# Lecture Notes: Reading an Antibody Interface on Cas2

The target is Cas2, a CRISPR-associated endoribonuclease from *Candidatus* Lokiarchaeota archaeon. Every structure and every binding outcome in these notes is computed; nothing was measured.

Target sequence: MNKKGVCVIRFIVIYDIPVEFDPIRKKISDILLSYYLIRLNYSVFFGELTYNKAEEVALKLEKVMKNVPGDVRIIPICKSCHSKVITIKSKFGDGYKVIEDILSM

Starting antibody Fv, heavy chain (H:) and light chain (L:), each numbered sequentially: VH: EVQLVESGGGLVQPDGSLRLSCAVSGYSISELGIWNWIRQAPGKGLEWVASVNAGGIEKYNPSVKGRITISRDDSKNTFYLQMNSLRAEDTAVYYCARGSYKGDSLIFDVWGQGTLVTVSS VL: DIQLTQSPSSLSASVGDRVTITCRASQSVSRYPYNLLNWYQQKPGKAPKLLIYAASNLESGVPSRFSGSGSGTDFTLTISSLQPEDFATYYCQQNYNLIKTFGQGTKVEIK

Computed backbone of the complex, before any changes:
């Protein structure tokens, strides 16, 4: 929770959309980035939102997904569960560790 | 064409308050984008101050947190910077800017002309 | 905060010179495949103008003599043949996290 008494929830957003719908995938990523979510991989984003803001994101994504094959999942994760995530990284970095640094500012 | 125009700058006494406005034309601030204030002290570099997105989520530079508030009024297509407890180090030209994403990179693609805030010591 | 240190702080050069400006970040600003560092040009009394985004991508309308490279903590802006209109101050800017920071700037002056 932040100091203003508003509950902030950590979310993982995962989408699976065929590559031939690249404009839709870009639109999804632009929406998620504009809500300060950060990309963990090509189709996975992570960040903190209030429930109301997560609902706003869901509504925007529903509109984008109209008549598009695939799905989007917005998955809440608790802080203690998130701290236990095991990351097996390659040479490509540690995107989700970056999110902890951003949020802890 | 998208235009951003700052107003509300001027001379203010230490510990005083000032509200800056950024009027946006040619684009709705309720659309996709991040709305920013960036300042530049005389002869110095650029410093990001605050941002607010279309959903109203606010982010602040830690150096100004607690003294400065960003806000928006969608009906006026305008966003604001409320500055309180002003200090000499807050003397700067204040720019408003639209943030957009190219890939995952946030860029500041449209800027206002800037408004000067002078905090007399 | 991610500190960005530019080198040099100022330089003098002649029209036609090759100019190289570096930006070093206090920690990596790369998340594969993205290098989250931009370059801006600012002339006196004007707002900054974007030149390069995501380390190496040239912004539309920017002359091809400008180029960017780098990853991780070390980034470079290059002007292959300096023109009269390129005398300005150049800033790097990171957007790796939610706190945006700029380098201190590099002033390019006429020799």
């Amino acid at each position: 929770m932040n100091k203003k008494g508003v509950c902030v929830i950590r979310f993982i957003v995962i989408y699976d959309i065929p590559v031939e719908f690249d404009p839709i995938r870009k639109k999804i990523s632009d929406i998620l980035l504009s809500y300060y979510l950060i990309r963990l991989n090509y189709s996975v984003f992570f960040g903190e939102l209030t429930y109301n803001k997560a609902e706003e994101v869901a509504l925007k994504l529903e509109k984008v997904m109209k008549n598009v094959p695939g799905d989007v999942r917005i998955i809440p994760i608790c802080k203690s569960c998130h701290s236990k995530v095991i990351t097996i990284k390659s040479k490509f970095g540690d995107g989700y560790k970056v999110i902890e640094d951003i949020l802890s500012m | 064409e998208v235009q951003l125009v700052e107003s509300g700058g001027g001379l203010v006494q230490p510990d005083g308050s000032l509200r800056l406005s950024c009027a946006v034309s040619g684009y709705s601030i309720s659309e996709l984008g991040i709305w920013n204030w960036i300042r530049q002290a005389p002869g110095k570099g650029l410093e990001w101050v605050a941002s607010v997105n279309a959903g109203g989520i606010e982010k602040y530079n830690p150096s100004v947190k607690g003294r400065i508030t960003i806000s928006r009024d969608d009906s006026k297509n305008t966003f604001y910077l409320q500055m309180n407890s002003l200090r000499a180090e807050d003397t700067a030209v204040y720019y408003c800017a639209r943030g957009s994403y190219k890939g995952d990179s946030l860029i500041f693609d449209v800027w206002g002309q800037g408004t000067l805030v002078t905090v007399s010591s | 905060d991610i500190q960005l240190t530019q080198s040099p702080s100022s330089l003098s050069a002649s029209v036609g010179d090759r100019v190289t400006i570096t930006c070093r970040a206090s920690q990596s600003v790369s998340r594969y495949p993205y290098n989250l560092l931009n370059w801006y040009q600012q002339k006196p009394g004007k707002a900054p103008k974007l030149l390069i985004y995501a380390a190496s991508n040239l912004e539309s309308g920017v002359p091809s003599r400008f180029s960017g490279s780098g990853s991780g903590t070390d980034f470079t802006l290059t002007i292959s043949s300096l023109q009269p209109e390129d005398f300005a101050t150049y800033y790097c800017q990171q957007n790796y996290n939610l706190i945006k920071t700029f380098g201190q700037g590099t002033k390019v002056e006429i020799k």

## 1. Positions H:32, H:57 and L:98

Entry for the mutant with L to A at position H:32, I to T at position H:57 and L to K at position L:98. Predicted verdict: a much improved binder, and the new reference.

In the first heavy-chain loop, H:L32 rests against the target's D30 and I31; alanine there makes only slight contact with S34. In the second loop, H:I57 packs against Y36 and K53, while H:T57 keeps Y36 and adds a hydrogen bond to K53. L:L98, in the third light-chain loop, covers Y36 and I102; L:K98 has no lasting contact. The whole pose shifts, and the backbones of H:S30 and H:E31 now hydrogen-bond to K60, and that of H:G33 to S34. L:I99 loses M105. Threonine's polar group plausibly suits K53, but three swaps arrive together, so none earns the credit alone.

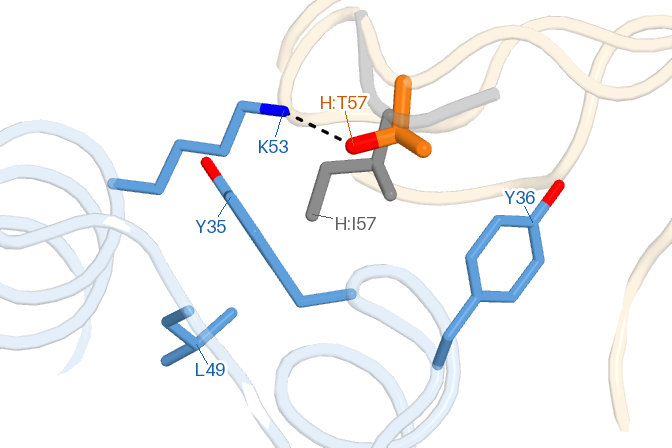
Close-up of I to T at position H:57, old side chain gray and new one orange, with target residues Y35, Y36, L49 and K53 in blue. Here and below, any dashes link polar atoms that lie close in one sampled model; only those that persist from model to model count as bonds in the text.

## 2. Positions H:32 and H:59

Carrying A to L at position H:32 and K to G at position H:59, the binder is probably weaker than the reference, which stays in place.

H:L32 regains a broad contact with K27, D30 and I31, where H:A32 only grazes S34. H:K59, in the second heavy-chain loop, lies against Y36; H:G59 hardly reaches it. Elsewhere H:Y101 gains S34 and L:K98 gains Y36, but the backbone hydrogen bonds from H:S30 and H:E31 to K60 and from H:G33 to S34 all disappear. Losing those three bonds is a likely cost, though the mutant cannot say which swap causes it.

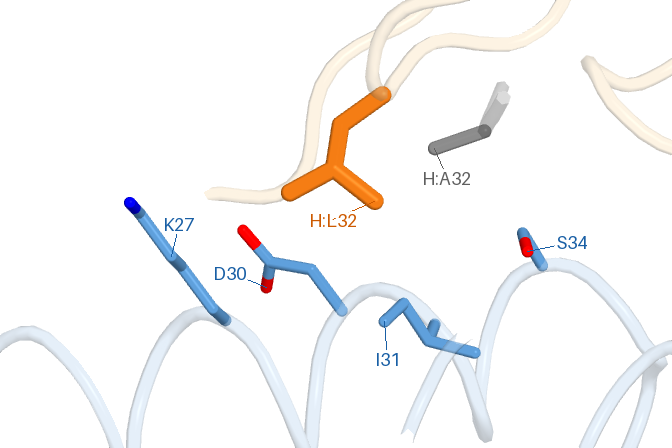
Close-up of A to L at position H:32, with target residues K27, D30, I31 and S34.

## 3. Positions H:33, H:56 and H:104

The mutant with G to E at position H:33, G to D at position H:56 and D to Y at position H:104 behaves, in the prediction, as a badly compromised binder. The reference is unchanged.

In the reference, the backbone of H:G33 hydrogen-bonds to S34, and H:G56 has no stable contact. H:D104, in the third heavy-chain loop, touches L33 and R39 and forms a salt bridge with R39. The mutant cannot be placed reliably on the target, so no new contacts can be read. Tyrosine has no negative charge to offer R39, which may contribute, but the three swaps are not separated.

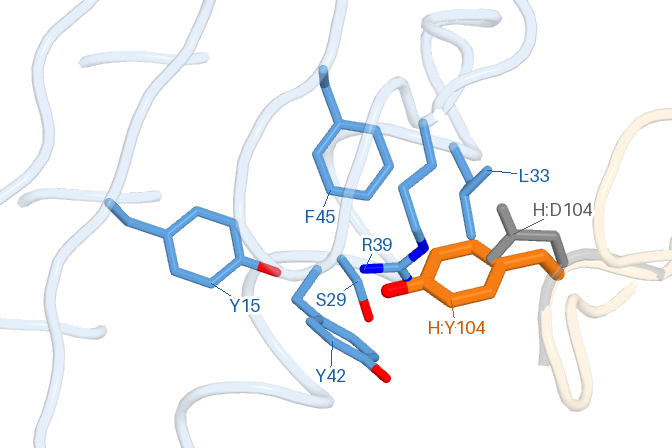
Close-up of D to Y at position H:104, laid onto the earlier design's pose, with target residues including L33, R39 and Y42.

## 4. Position H:53

If the binder takes on N to L at position H:53, its engagement with the target will likely be severely impaired. The reference stands.

H:N53 sits in the second heavy-chain loop. Its side chain hydrogen-bonds to the backbone of S34 and lies against S34 and Y36. With leucine, the model finds no dependable binding arrangement. This is a single swap, so the predicted loss belongs to it. Leucine lacks asparagine's polar amide, and that is the probable problem.

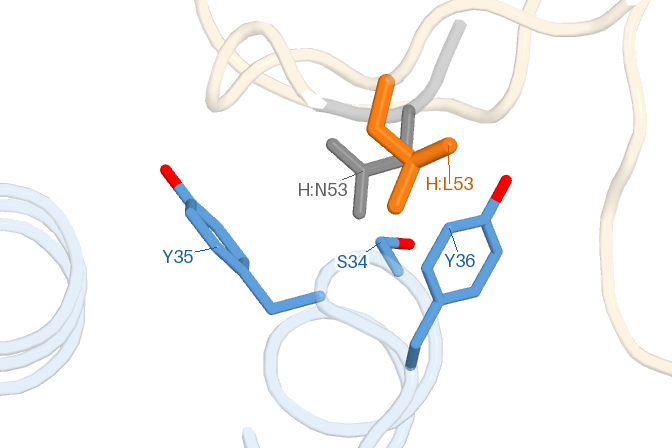
Close-up of N to L at position H:53, laid onto the earlier design's pose, with target residues S34, Y35 and Y36.

## 5. Positions H:54, H:55 and H:104

Entry for the mutant with A to Q at position H:54, G to Y at position H:55 and D to E at position H:104. Predicted verdict: a severely impaired binder, so the reference remains.

H:A54 shares a backbone-to-backbone hydrogen bond with S34 and nestles against S34 and Y35; H:Q54 only brushes Y35 and Y36. H:G55 lightly touches S34, Y35, K53 and E56, whereas H:Y55 reaches V8, L49, T50 and K53, with a backbone hydrogen bond to N2. H:E104 keeps L33, R39 and the salt bridge. The pose moves: H:A32 gains Y36, and H:N53 and H:T57 hydrogen-bond to E48, while the H:S30, H:E31 and H:G33 backbone bonds vanish. The added bulk at 54 and 55 probably displaces the loop. Keeping the salt bridge is evidently not enough.

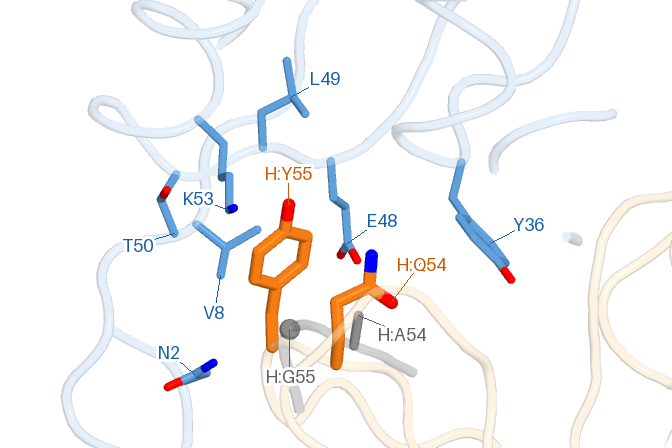
Close-up of G to Y at position H:55 and A to Q at position H:54, the old binder laid onto the new pose, with target residues including N2, V8, L49 and K53.

## 6. Positions H:53 and H:103

Carrying N to L at position H:53 and G to F at position H:103, the binder is probably far weaker than the reference, which is kept.

H:N53 again gives up its hydrogen bond to the S34 backbone and its contacts with S34 and Y36. H:G103, in the third heavy-chain loop, has no steady partner to lose. The mutant has no trustworthy pose. Leucine at 53 is already predicted to do this much damage alone, so the fair conclusion is that phenylalanine at 103 does not rescue it; its own effect stays unknown.

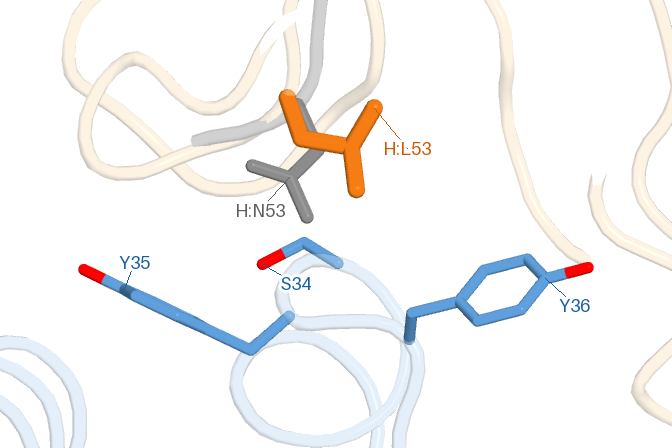
Close-up of N to L at position H:53, with target residues S34, Y35 and Y36.

## 7. Positions H:103, H:104 and L:31

The mutant with G to I at position H:103, D to Y at position H:104 and R to D at position L:31 behaves, by prediction, as a heavily compromised binder. The reference does not change.

H:G103 and L:R31, the latter in the first light-chain loop, have no lasting target contact in the reference. H:D104 does: it holds L33 and R39, with the salt bridge to R39. No credible placement emerges for the mutant. The missing negative charge at 104 is a reasonable suspect, since it is the only known contact at stake, but the swaps come as a set.

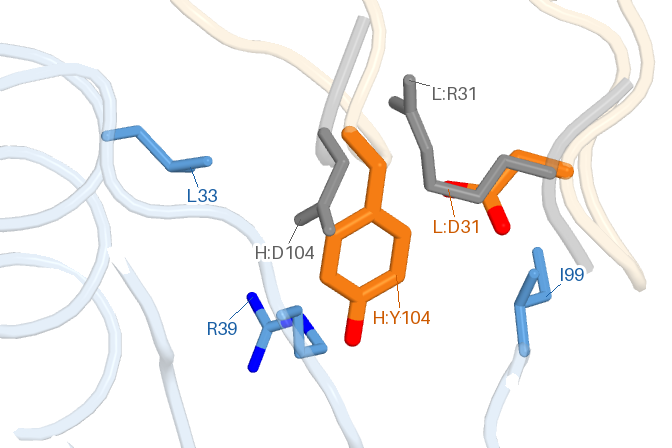
Close-up of D to Y at position H:104 and R to D at position L:31, laid onto the earlier design's pose, with target residues L33, R39 and I99.

## 8. Positions H:55 and H:104

If the binder takes on G to V at position H:55 and D to V at position H:104, its engagement with the target will likely be severely impaired. The reference holds.

H:G55 makes light contact with S34, Y35, K53 and E56, and H:D104 pairs with R39 beside L33. After the swaps, the position of the binder is too uncertain to interpret. Valine is uncharged, so it cannot form the salt bridge; the extra bulk at 55 may matter too, and this mutant does not divide the blame.

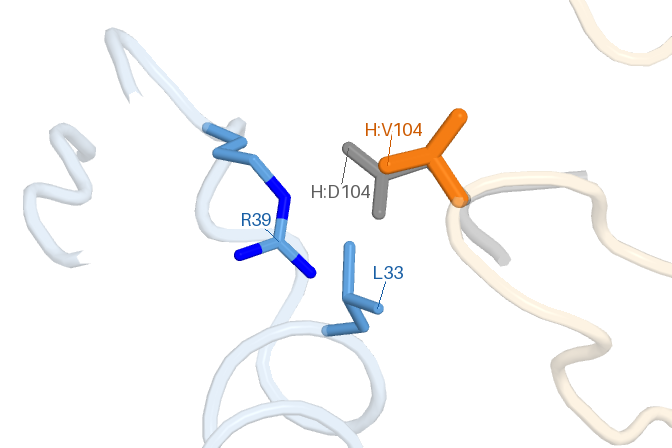
Close-up of D to V at position H:104, laid onto the earlier design's pose, with target residues L33 and R39.

## 9. Positions H:34, H:101 and L:31

Entry for the mutant with I to V at position H:34, Y to T at position H:101 and R to K at position L:31. Predicted verdict: a severely impaired binder. The reference stays.

H:I34, in the first heavy-chain loop, packs against S34 and Y36. H:Y101, in the third, has a backbone hydrogen bond to K26, a side-chain hydrogen bond to the backbone of L33, and contact with L33 itself. L:R31 has no stable contact. The mutant's pose cannot be trusted. Threonine keeps a hydroxyl but loses the aromatic ring, perhaps the largest change here, although nothing isolates it.

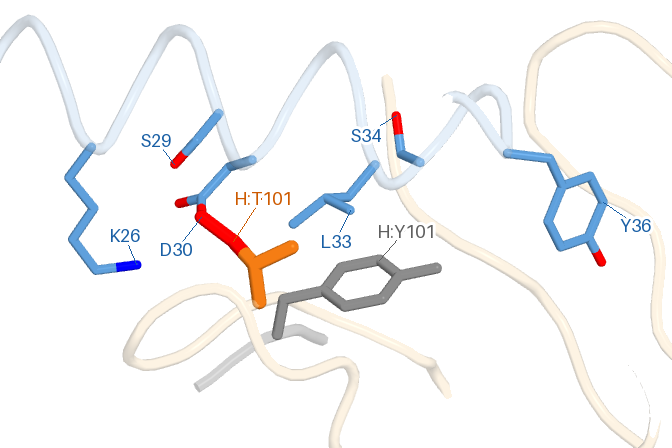
Close-up of Y to T at position H:101, with target residues including K26, L33, S34 and Y36.

## 10. Position H:53

Carrying N to D at position H:53, the binder is probably far weaker than the reference, which is retained.

The contacts at risk are the side-chain hydrogen bond to the S34 backbone and the packing against S34 and Y36. No reliable arrangement replaces them. Aspartate is close to asparagine in size and is still polar, so neither property seems sufficient here. Like leucine, it lacks the amide, and it also adds a negative charge.

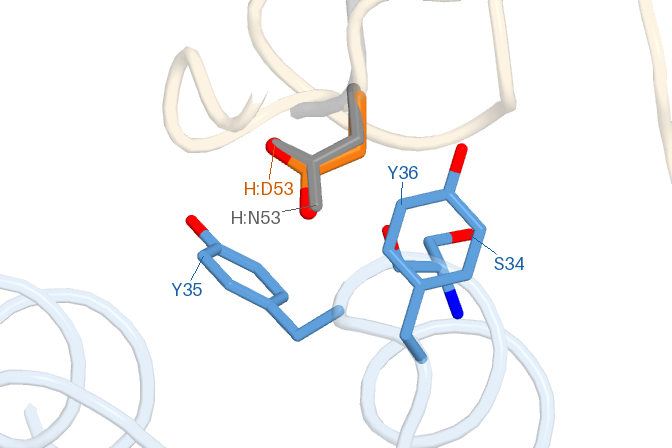
Close-up of N to D at position H:53, with target residues S34, Y35 and Y36.

## 11. Positions H:104 and L:34

The mutant with D to W at position H:104 and Y to Q at position L:34 behaves, in the prediction, as a badly compromised binder. The reference is untouched.

H:D104 supplies the salt bridge to R39 and contact with L33. L:Y34, in the first light-chain loop, only skims R39. The mutant yields no dependable pose. Tryptophan is large and uncharged, a poor substitute for a small acid facing arginine, but this pair alone does not show which swap is responsible.

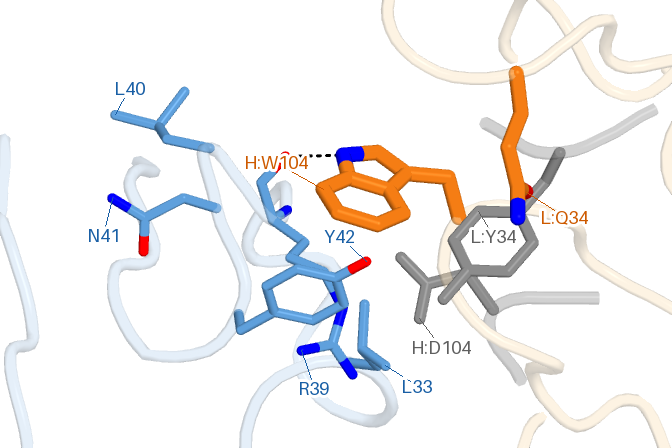
Close-up of D to W at position H:104 and Y to Q at position L:34, with target residues including L33, R39 and Y42.

## 12. Position H:104

If the binder takes on D to W at position H:104, its engagement with the target will likely be severely impaired. The reference remains.

Here the swap stands alone, with the same R39 salt bridge and L33 contact at stake and again no interpretable pose. Tryptophan at 104 is therefore enough by itself for a large predicted loss, probably because the acid's charge is gone and much more bulk takes its place.

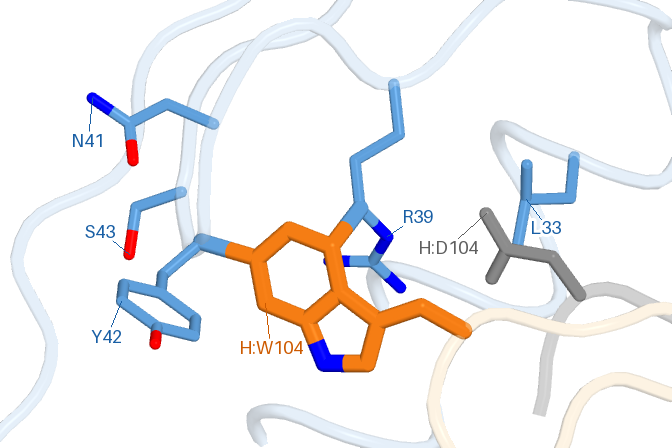
Close-up of D to W at position H:104, with target residues including L33, R39 and Y42.

## 13. Positions H:51, H:53 and L:34

Entry for the mutant with S to R at position H:51, N to L at position H:53 and Y to K at position L:34. Predicted verdict: a severely impaired binder, and no change of reference.

H:S51, in the second heavy-chain loop, hydrogen-bonds to Y36; H:N53 holds S34 and Y36; L:Y34 has only a faint contact with R39. None of the replacements can be located with confidence. Leucine at 53 already accounts for a loss of this size, so arginine at 51 and lysine at L:34 remain unjudged.

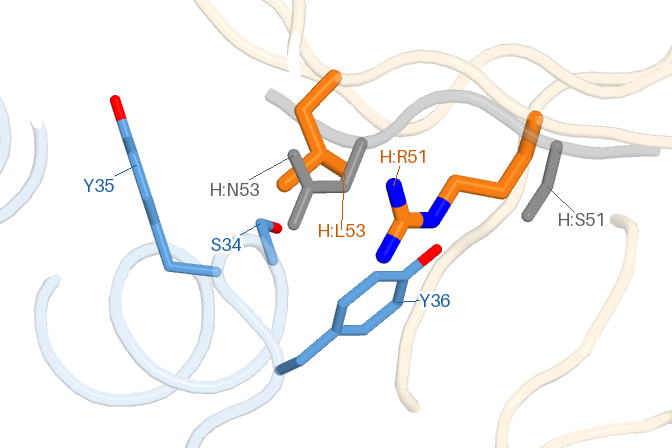
Close-up of N to L at position H:53 and S to R at position H:51, laid onto the earlier design's pose, with target residues S34, Y35 and Y36.

## 14. Position H:101

Carrying Y to F at position H:101, the binder is probably stronger than the reference, and it becomes the new reference.

H:F101 keeps the backbone hydrogen bond to K26 and the contact with L33, and adds contact with S34. It gives up the side-chain hydrogen bond to the L33 backbone, and H:N53 no longer packs against S34. Phenylalanine is tyrosine without the hydroxyl, so the ring appears to matter more than that polar group beside nonpolar L33.

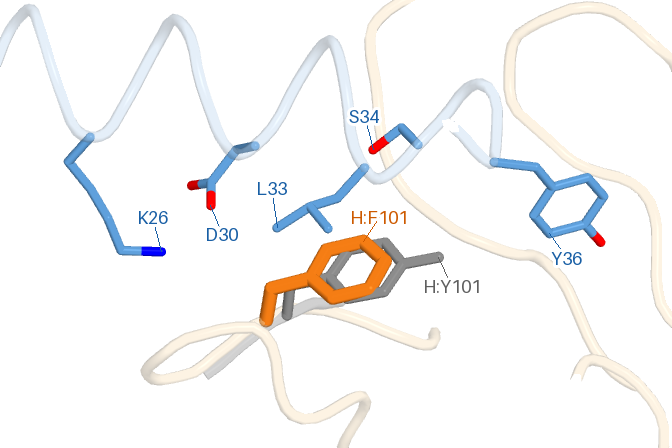
Close-up of Y to F at position H:101, with target residues including K26, L33, S34 and Y36.

## 15. Positions H:57 and L:31

The mutant with T to Y at position H:57 and R to W at position L:31 behaves, by prediction, as a heavily compromised binder. The reference is kept.

H:T57 lies against Y36, and in this reference L:R31 packs against M105. Neither contact can be followed into the mutant, whose pose is unreliable. Both newcomers are bulky aromatics, and crowding is a fair guess, but the two positions are not tested apart.

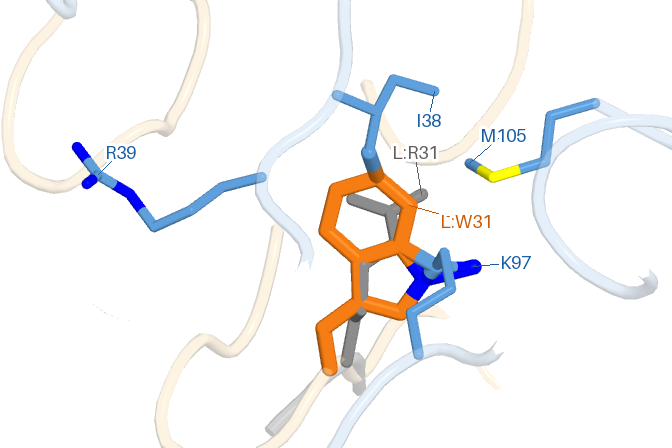
Close-up of R to W at position L:31, with target residues I38, R39, K97 and M105.

## 16. Positions H:30 and L:100

If the binder takes on S to T at position H:30 and K to I at position L:100, its engagement with the target will likely be enhanced. This mutant becomes the reference.

H:T30 keeps the backbone hydrogen bond to K60 that H:S30 makes, and position L:100, in the third light-chain loop, has no steady contact before or after. H:A32 gains D30 and L:Y96 gains M105, while H:E31 loses its backbone bond to K60 and H:N53 its bond to the S34 backbone. These mixed changes do not clearly explain the gain, nor do they divide it between the swaps.

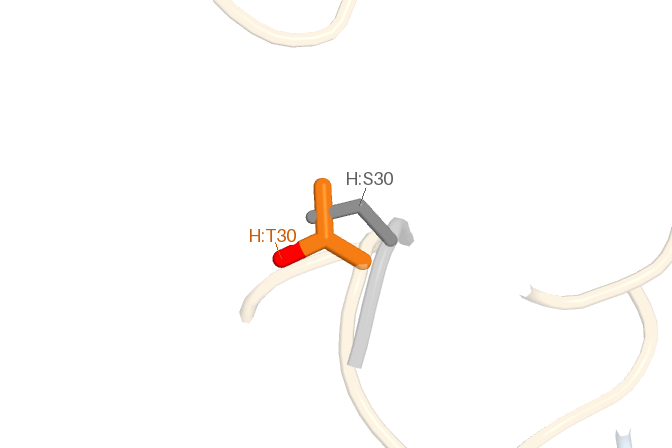
Close-up of S to T at position H:30, with no target residue near enough to be drawn.

## The best design

The last mutant is the best overall, predicted to bind far better than the start. It carries A32, T57, F101 and T30 in the heavy chain, and K98 and I100 in the light chain.

Final design: VH: EVQLVESGGGLVQPDGSLRLSCAVSGYSITEAGIWNWIRQAPGKGLEWVASVNAGGTEKYNPSVKGRITISRDDSKNTFYLQMNSLRAEDTAVYYCARGSFKGDSLIFDVWGQGTLVTVSS VL: DIQLTQSPSSLSASVGDRVTITCRASQSVSRYPYNLLNWYQQKPGKAPKLLIYAASNLESGVPSRFSGSGSGTDFTLTISSLQPEDFATYYCQQNYNKIITFGQGTKVEIK

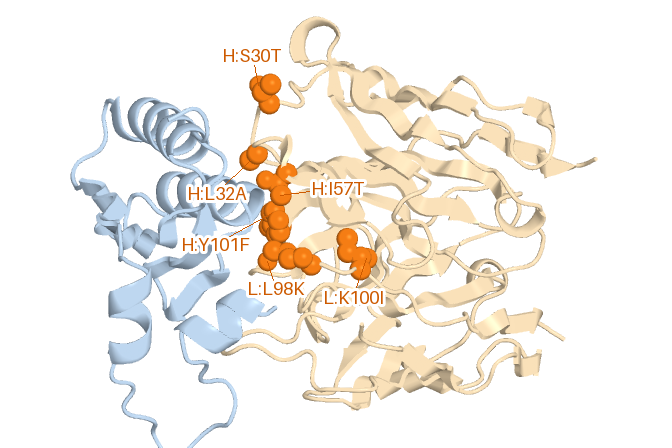
The whole final complex, target pale blue and binder pale orange, with side chains that differ from the start shown as orange spheres.

## What this target wants from a binder

The predictions favor a heavy chain centered on the target's L33, S34, Y36 and R39, with the light chain adding contacts around G95, K97 and M105.

At H:104, keep aspartate for R39. Tryptophan fails alone, and tyrosine and valine fail in company; glutamate preserves the salt bridge, but only within a failing set. At H:53, keep asparagine: leucine and aspartate each fail alone. Its hydrogen bond to S34 is absent from the final design, so that bond cannot be the whole reason.

At H:101, an aromatic ring is favored, phenylalanine over tyrosine. At H:57, threonine suits Y36 and sometimes K53; tyrosine is doubtful. Small residues look safest at H:32, H:54 and H:55, and lysine at H:59, though the evidence comes from combined swaps. The same doubt covers glycine at H:33, isoleucine at H:34 and arginine at L:31.

Above all, avoid removing the acid at H:104 or altering the asparagine at H:53.